# Side-chain swaps in a minibinder against DNA-binding ferritin-like protein

The site on DNA-binding ferritin-like protein poses a mixed chemical problem. Arginines, lysines and acidic residues, all costly to strip of water, lie among nonpolar side chains on helices and loops, and a small binder must meet both kinds of surface at once. All structures and outcomes here are computed predictions, not measurements.

Target sequence: MTENKASQERTPQERFQEEQEHKEHVHHTKINAAAISDHLLGNMHTLHVKLHQYHWYVNGANFFTLHEKFEELYNQNEEWFDKLAERLITSGHKPASTTAEFEKYSMLSEDAINKYAKAEDMVENIIEDFRRTRELTIRAIRLAQDEGDDALEDTLIAFKNDLDKNIWMLQAFIGKEALEDDDAFDEDED

Starting minibinder, 63 residues: GMSQEEIDDLMKETLFLLIANGSSDEAFDRFFEAVKDIKSSSSDPETRERAIAALQAMKAALQ

Structure prediction before any mutation:
């Protein structure tokens, strides 16, 4: 007989304010996997736009290859965008879900002038974006482990594996090894 | 103070430097806590200012 009357009787505005207050209550000295994941969703939203921009505007000798590759990448990105958001919701989180929230959380940059970039510069920019996203994903994996969220951890590991594969393939396109110029592995020399 | 665009650039540049320097998990944790404080709608102005200053200090130390 008893139902959750609180959620049925409250306005969407009240429910969103309660969500924000709950997030602030768990906000202490330590970040969690859900907070990092909002940044991942923000990045994926930026990548959706950038990969379409590059798909439309790339030119030169490698047009057909890159036109198709950028399309493959934005389709993969769309699948991960949906998978990650749904995994978070099934874990009881309330991920970002509007353009304003995605722009707020994104750690990636976009620029209209990049439509005129050289094809190789477009590829290098996507490699950098994937590497930044990969570092966020590594941190989210660790946090999901610490929180005991096996399913989120599994999803994030699968995403990291796809990022690693995509970085390797794009590096190969520009004639580089998978880890060449990866600043995360660039230990101090002497 | 800083415009929102300048704060966004600070966050993005600081993250790049953390990655480029192979920074510790603790440094990344401090970075994301500062970003959370900056972006929270309930953060008071003093908390936001301390978080911005923390990012500026991280960036300066890593350059």
């Amino acid at each position: 007989m008893t139902e959750n009357k609180a959620s049925q009787e409250r306005t969407p505005q009240e429910r969103f304010q309660e969500e924000q207050e709950h997030k602030e209550h768990v906000h202490h000295t330590k970040i969690n996997a859900a907070a990092i994941s909002d940044h991942l969703l923000g990045n994926m939203h930026t990548l959706h736009v950038k990969l379409h921009q590059y798909h439309w505007y790339v030119n030169g000798a490698n047009f057909f290859t890159l036109h198709e590759k950028f399309e493959e990448l934005y389709n993969q990105n769309e699948e991960w965008f949906d998978k990650l958001a749904e995994r978070l919701i099934t874990s009881g989180h309330k991920p970002a879900s509007t353009t304003a929230e995605f722009e707020k959380y994104s750690m990636l940059s976009e620029d209209a002038i990049n439509k005129y970039a050289k094809a190789e510069d477009m590829v290098e920019n996507i490699i950098e974006d994937f590497r930044r996203t990969r570092e966020l994903t590594i941190r989210a994996i660790r946090l999901a482990q610490d929180e005991g969220d096996d399913a989120l951890e599994d999803t994030l590991i699968a995403f990291k594996n796809d990022l690693d594969k995509n970085i390797w393939m794009l590096q190969a396109f520009i004639g580089k090894e998978a880890l060449e110029d990866d600043d995360a592995f660039d230990e101090d020399e002497d | 103070g800083m415009s929102q665009e300048e704060i966004d650039d600070l966050m993005k540049e600081t993250l790049f430097l953390l990655i480029a320097n192979g920074s510790s998990d603790e440094a990344f944790d401090r970075f994301f806590e500062a970003v959370k404080d900056i972006k929270s709608s309930s953060s008071d102005p003093e908390t936001r200012e301390r978080a911005i200053a923390a990012l500026q200090a991280m960036k300066a130390a890593l350059q």

Each mutant is made from and compared with the current lead, initially the starting design.

## p.Ile19Leu

With p.Ile19Leu applied, predicted binding to the target is reduced. Ile19, in binder helix 1, rests against target Arg132 and Glu135, whereas the mutant cannot be placed reliably. The two side chains are equal in size, so branching may matter here. The starting design remains the current lead.

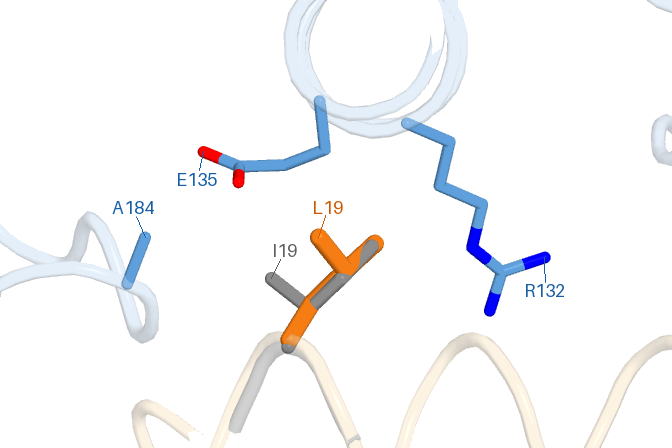
The p.Ile19Leu mutant is laid onto the earlier pose near target Arg132, Glu135 and Ala184, with the old side chain gray, the new one orange and target residues blue. Only one of the repeated predictions is pictured each time, with dashes for its possible hydrogen bonds; a bond that most other predictions lack is treated as absent in the text.

## p.Ala20Gln and p.Lys39Gln

The swaps p.Ala20Gln and p.Lys39Gln give a better predicted binder. In helix 2, Gln39 preserves the hydrogen bonds to target Lys104 but gives up packing against His39 and Tyr105. Binder position 20 trades a faint contact with target Asp186 for one with Asp183. Removing a positive charge beside Lys104 may help, although neither swap is tested alone. Both are carried forward.

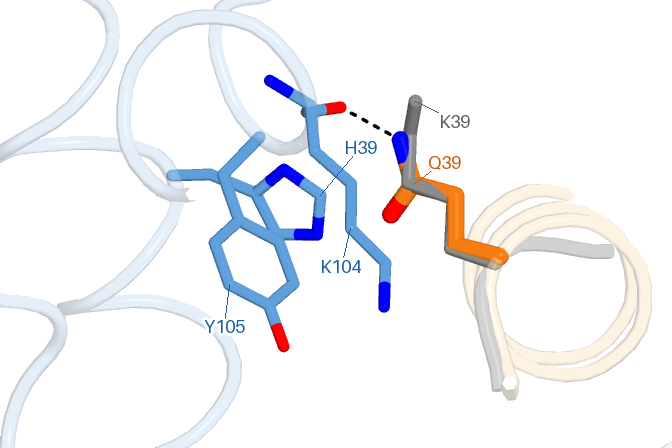
The p.Lys39Gln swap is shown with target His39, Lys104 and Tyr105.

## p.Phe16His and p.Glu33Val

With p.Phe16His and p.Glu33Val, the modelled complex seems more tightly bound. His16 in helix 1 still lies against target Arg132 and adds a hydrogen bond to it. Val33 in helix 2 replaces a hydrogen bond to the backbone of target Ile31 with packing against that residue. Either pairing could account for the gain, and this mutant becomes the current lead.

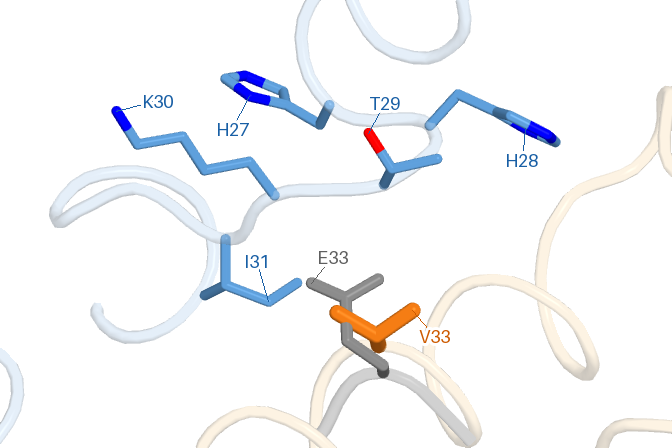
The p.Glu33Val swap is shown with target residues His27 through Ile31.

## p.Leu15Met and p.Phe28His

With p.Leu15Met and p.Phe28His, the binder is expected to bind the target less avidly. Leu15 in helix 1 spans target Met107 and Leu136, while Met15 keeps only Leu136. His28 in helix 2 lies against target Arg139, as phenylalanine does. The lost nonpolar contact or the more polar ring may be responsible, and neither swap is kept.

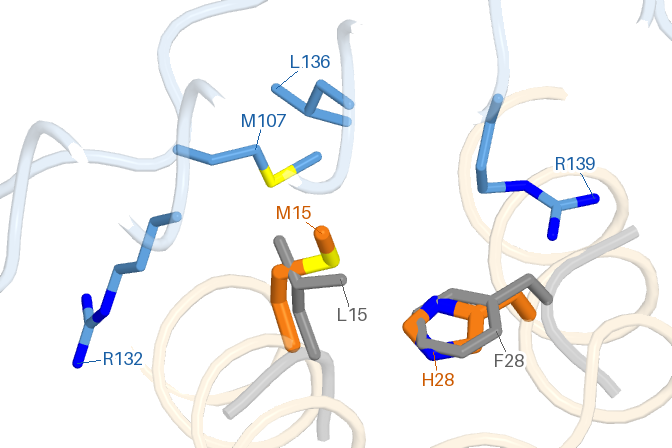
The p.Leu15Met and p.Phe28His swaps are shown with target Met107, Arg132, Leu136 and Arg139.

## p.Gln20Ile and p.Phe28Met

Against this target, p.Gln20Ile with p.Phe28Met is predicted to be strongly unfavorable. In the current lead, Gln20 meets target Asp183 and Phe28 meets target Arg139, but the mutant has no dependable placement. A nonpolar group beside a carboxylate and the loss of a ring beside arginine are both plausible costs. The pair is dropped.

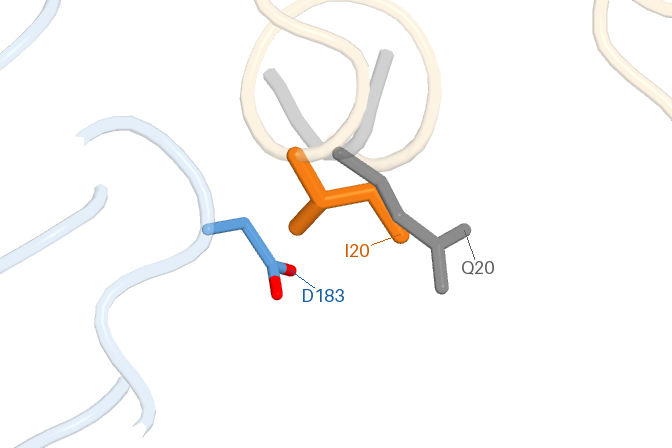
The p.Gln20Ile swap is laid onto the earlier pose beside target Asp183.

## p.Val33Ala and p.Lys36Arg

With p.Val33Ala and p.Lys36Arg applied, computed binding is greatly reduced. In helix 2, the shorter Ala33 loses target Ile31. Arg36 still touches Ile31 but lacks the lysine's packing on target His27 and its hydrogen bond to that backbone. Both swaps appear to loosen the hold on one stretch of the target, and both are discarded.

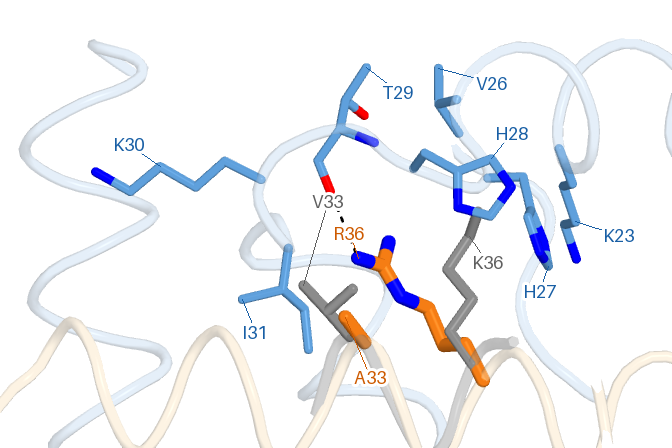
The p.Lys36Arg and p.Val33Ala swaps are shown with target Lys23 and Val26 through Ile31.

## p.Ser40Asn

The p.Ser40Asn swap yields a far worse predicted binder. Ser40, in a binder loop, hydrogen-bonds to target Glu24 and sits against it, whereas the mutant's position is uncertain. Asparagine can also donate hydrogen bonds, so its greater bulk or different geometry may be the difficulty. Ser40 stays.

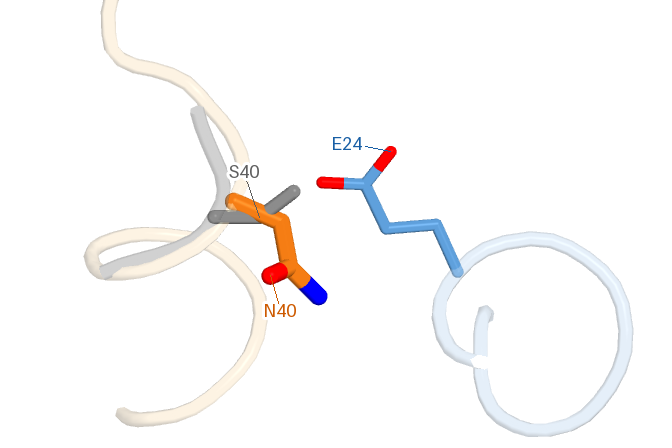
The p.Ser40Asn mutant is laid onto the earlier pose beside target Glu24.

## p.Lys12Arg

With p.Lys12Arg, the modelled complex seems much more loosely bound. Lys12 in helix 1 lies along target Met107 and Leu108 and hydrogen-bonds to the Leu108 backbone. No trustworthy arrangement emerges with arginine, which suggests that positive charge alone is insufficient at this target loop. The current lead keeps lysine.

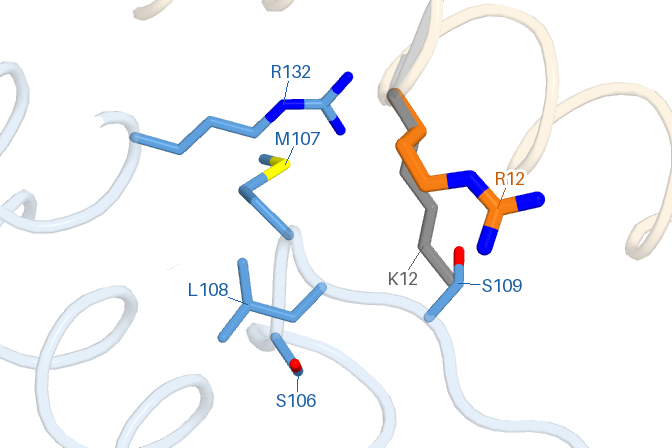
The p.Lys12Arg mutant is laid onto the earlier pose near target Ser106 through Ser109 and Arg132.

## p.Phe28Arg and p.Ser40Asn

With p.Phe28Arg and p.Ser40Asn, the binder is predicted to bind far less avidly. The original residues contact target Arg139 and Glu24, respectively, and the mutant finds no settled placement. Arg28 could repel Arg139, but p.Ser40Asn is already very damaging alone, so the arginine's share is unknown. Neither swap is retained.

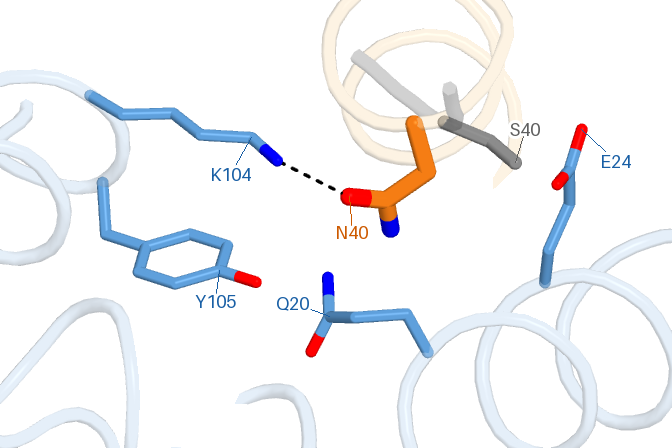
The p.Ser40Asn swap is shown with target Gln20, Glu24, Lys104 and Tyr105.

## p.Lys36Glu

For target binding, p.Lys36Glu is computed to be strongly unfavorable. Lys36 engages target His27 and Ile31, whereas Glu36 hydrogen-bonds to His27 and His39 and lies against His39 and Tyr105.

The binder also shifts. Its Lys12 leaves target Met107 and loses the Leu108 backbone bond, gaining Glu128 and Arg132, and its His16 loses the hydrogen bond to Arg132. A new bond from binder Asp8 to target Ser109 apparently does not compensate, and the charge reversal is rejected.

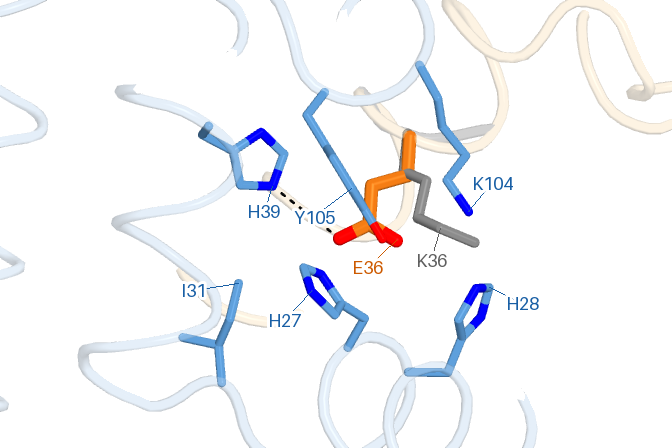
The p.Lys36Glu swap is shown near target His27, Ile31, His39 and Tyr105, with the old binder laid onto the new pose.

## p.Val35Pro

With p.Val35Pro applied, expected binding is sharply reduced. Val35 sits against target Met107, while the mutant cannot be positioned with confidence. Proline lacks the backbone amide hydrogen that helices rely on, so it probably distorts helix 2. Valine is kept.

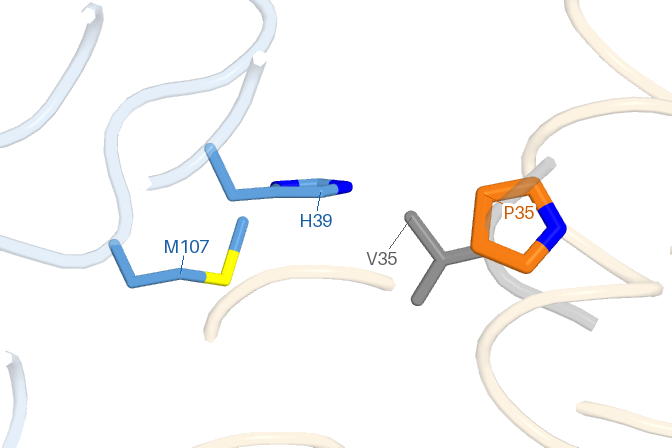
The p.Val35Pro swap is shown with target His39 and Met107.

## p.Phe32His and p.Asp37Gln

Together, p.Phe32His and p.Asp37Gln make a far worse predicted binder. In helix 2, Phe32 nestles among target Ile31, Ile36, His39 and Leu136, whereas Asp37 only grazes target His28. The mutant has no reliable binding mode and is dropped. A polar ring in that largely nonpolar pocket is the likelier cause, though the swaps are not separated.

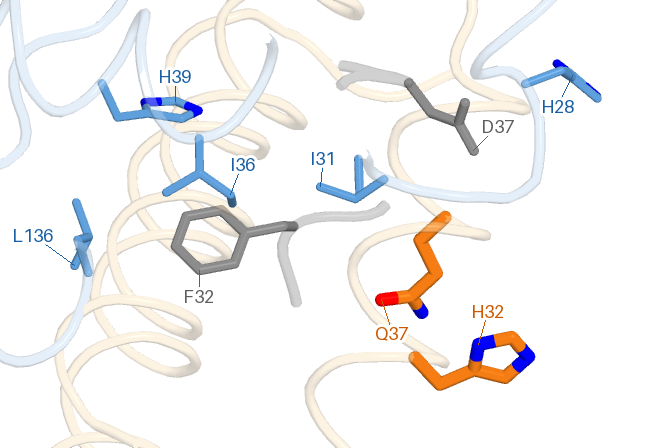
The p.Phe32His and p.Asp37Gln swaps are laid onto the earlier pose near target His28, Ile31, Ile36, His39 and Leu136.

## p.Ser23Ala

With p.Ser23Ala, the computed complex seems far more loosely bound. Ser23, in a binder loop, only brushes target Arg139, yet the mutant's placement becomes uncertain. The contacts do not explain this result, although the hydroxyl might support the turn between helices. Serine stays.

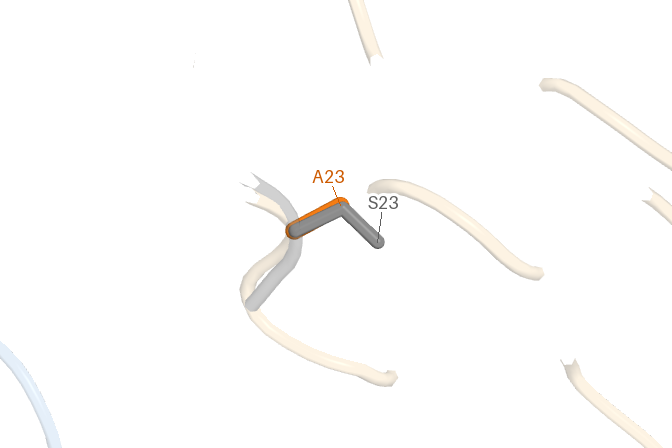
The p.Ser23Ala mutant is laid onto the earlier pose, with no target residue close enough to be drawn.

## p.His16Asp

With p.His16Asp, the binder is expected to bind the target far more avidly. His16 touches and hydrogen-bonds to target Arg132, and Asp16 replaces this with a salt bridge. The progression from phenylalanine through histidine to aspartate suggests that complementing the arginine's charge matters more here than covering it with a ring. This mutant becomes the current lead.

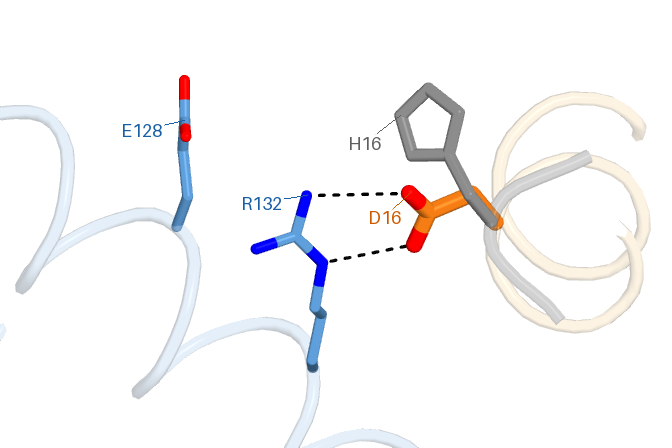
The p.His16Asp swap is shown with target Glu128 and Arg132.

## p.Met11Lys and p.Asp25Lys

Against the target, p.Met11Lys with p.Asp25Lys is predicted to be unfavorable. Asp25 in helix 2 forms salt bridges with target Arg139 and Arg142. The mutant binds in a different pose, with Lys25 pairing with target Glu103 and contacting Ser106 and the Leu108 backbone. Binder position 11 loses its marginal contact with target Met107. Repulsion from the arginines may drive the move, and neither swap is kept.

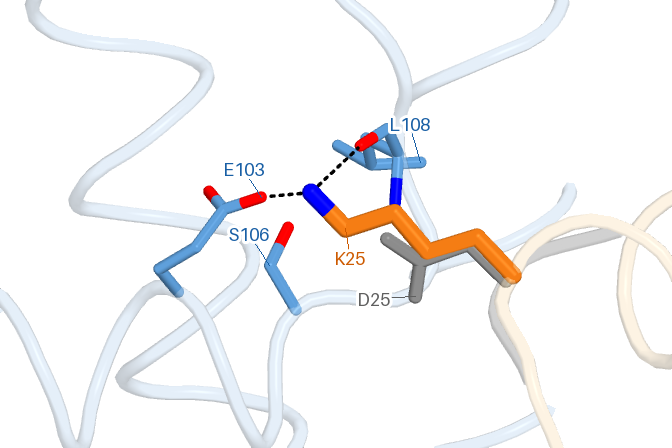
The p.Asp25Lys swap is shown near target Glu103, Ser106 and Leu108, with the old binder laid onto the new pose.

## p.Lys12Tyr and p.Asp25Ser

With p.Lys12Tyr and p.Asp25Ser applied, modelled binding is greatly reduced. The binder again sits differently: position 12 moves from target Met107 and Leu108 to Glu135 and Arg139, and position 25 trades its salt bridges for packing and a backbone hydrogen bond with target His27. Losing an anchor on each helix plausibly explains this. The current lead is unchanged.

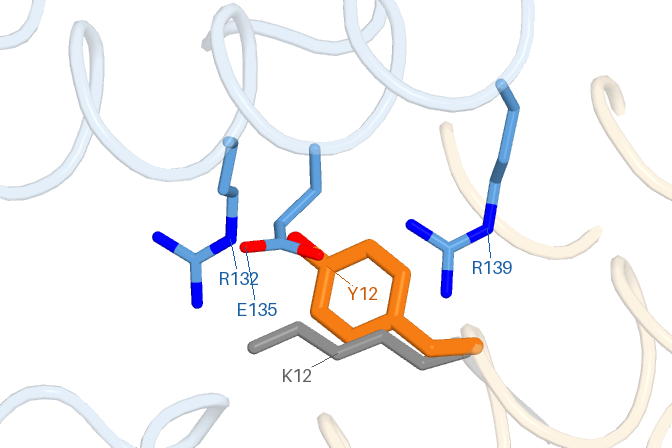
The p.Lys12Tyr swap is shown near target Arg132, Glu135 and Arg139, with the old binder laid onto the new pose.

## p.Ser42Ala

The p.Ser42Ala swap brings essentially no change in predicted binding. In the current lead, loop residue Ser42 only skims target Glu24, and Ala42 rests against the same residue. The hydroxyl appears dispensable, but the swap is not adopted.

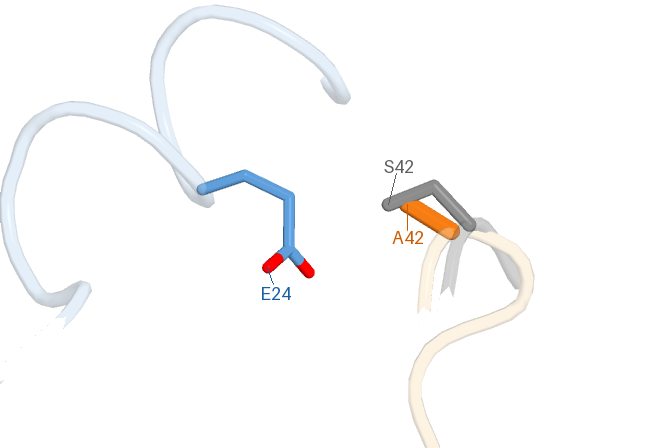
The p.Ser42Ala swap is shown with target Glu24.

## p.Phe28Tyr and p.Asp29Glu

With p.Phe28Tyr and p.Asp29Glu, the modelled complex seems about as tightly bound. Tyr28 keeps a ring against target Arg139. Its neighbor Glu29 loses the salt bridge to target Arg142 and lightly touches Thr29, Lys30 and Ile31. That bridge may be expendable, or the swaps may offset each other. Neither is carried forward.

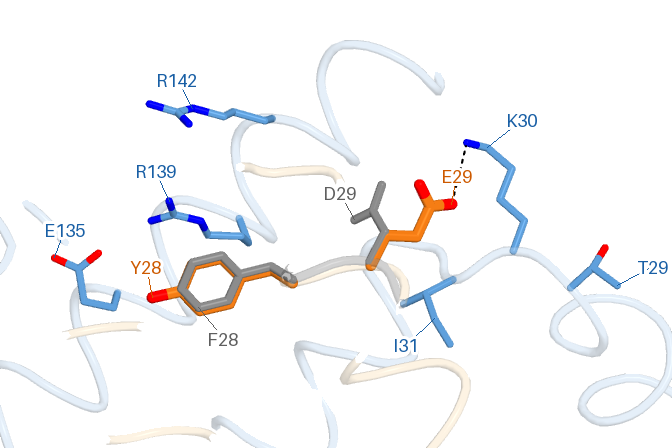
The p.Asp29Glu and p.Phe28Tyr swaps are shown with target Thr29 through Ile31, Glu135, Arg139 and Arg142.

## The final design and what the target favors

The best design carries p.Phe16Asp, p.Ala20Gln, p.Glu33Val and p.Lys39Gln. It is predicted to bind far better than the start, with a confidently modelled interface.

Final sequence: GMSQEEIDDLMKETLDLLIQNGSSDEAFDRFFVAVKDIQSSSSDPETRERAIAALQAMKAALQ

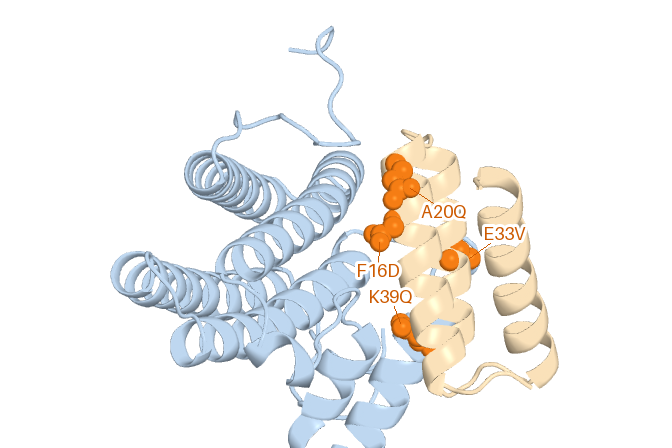
The whole final complex is shown with the target pale blue, the binder pale orange and side chains that differ from the start as orange spheres.

The predictions favor acidic binder residues facing the target's arginines, most clearly Asp16 at Arg132 and probably Asp25 at Arg139 and Arg142. They also favor a nonpolar center, with binder Leu15, Phe31 and Val35 on target Met107 and binder Phe32 in the pocket around target Ile36 and Leu136. Isoleucine is preferred to leucine at position 19, and phenylalanine or tyrosine suits position 28. Binder Lys12, Gln39 and Ser40 supply hydrogen bonds to target Leu108, Lys104 and Glu24, respectively.

The predictions disfavor proline at position 35 and charge reversal at 36, and, on evidence from paired swaps, lysine at 25 and histidine at 32. Even conservative swaps at binder Lys12, Ser23 and Ser40 carry large predicted costs, so these residues are best left in place.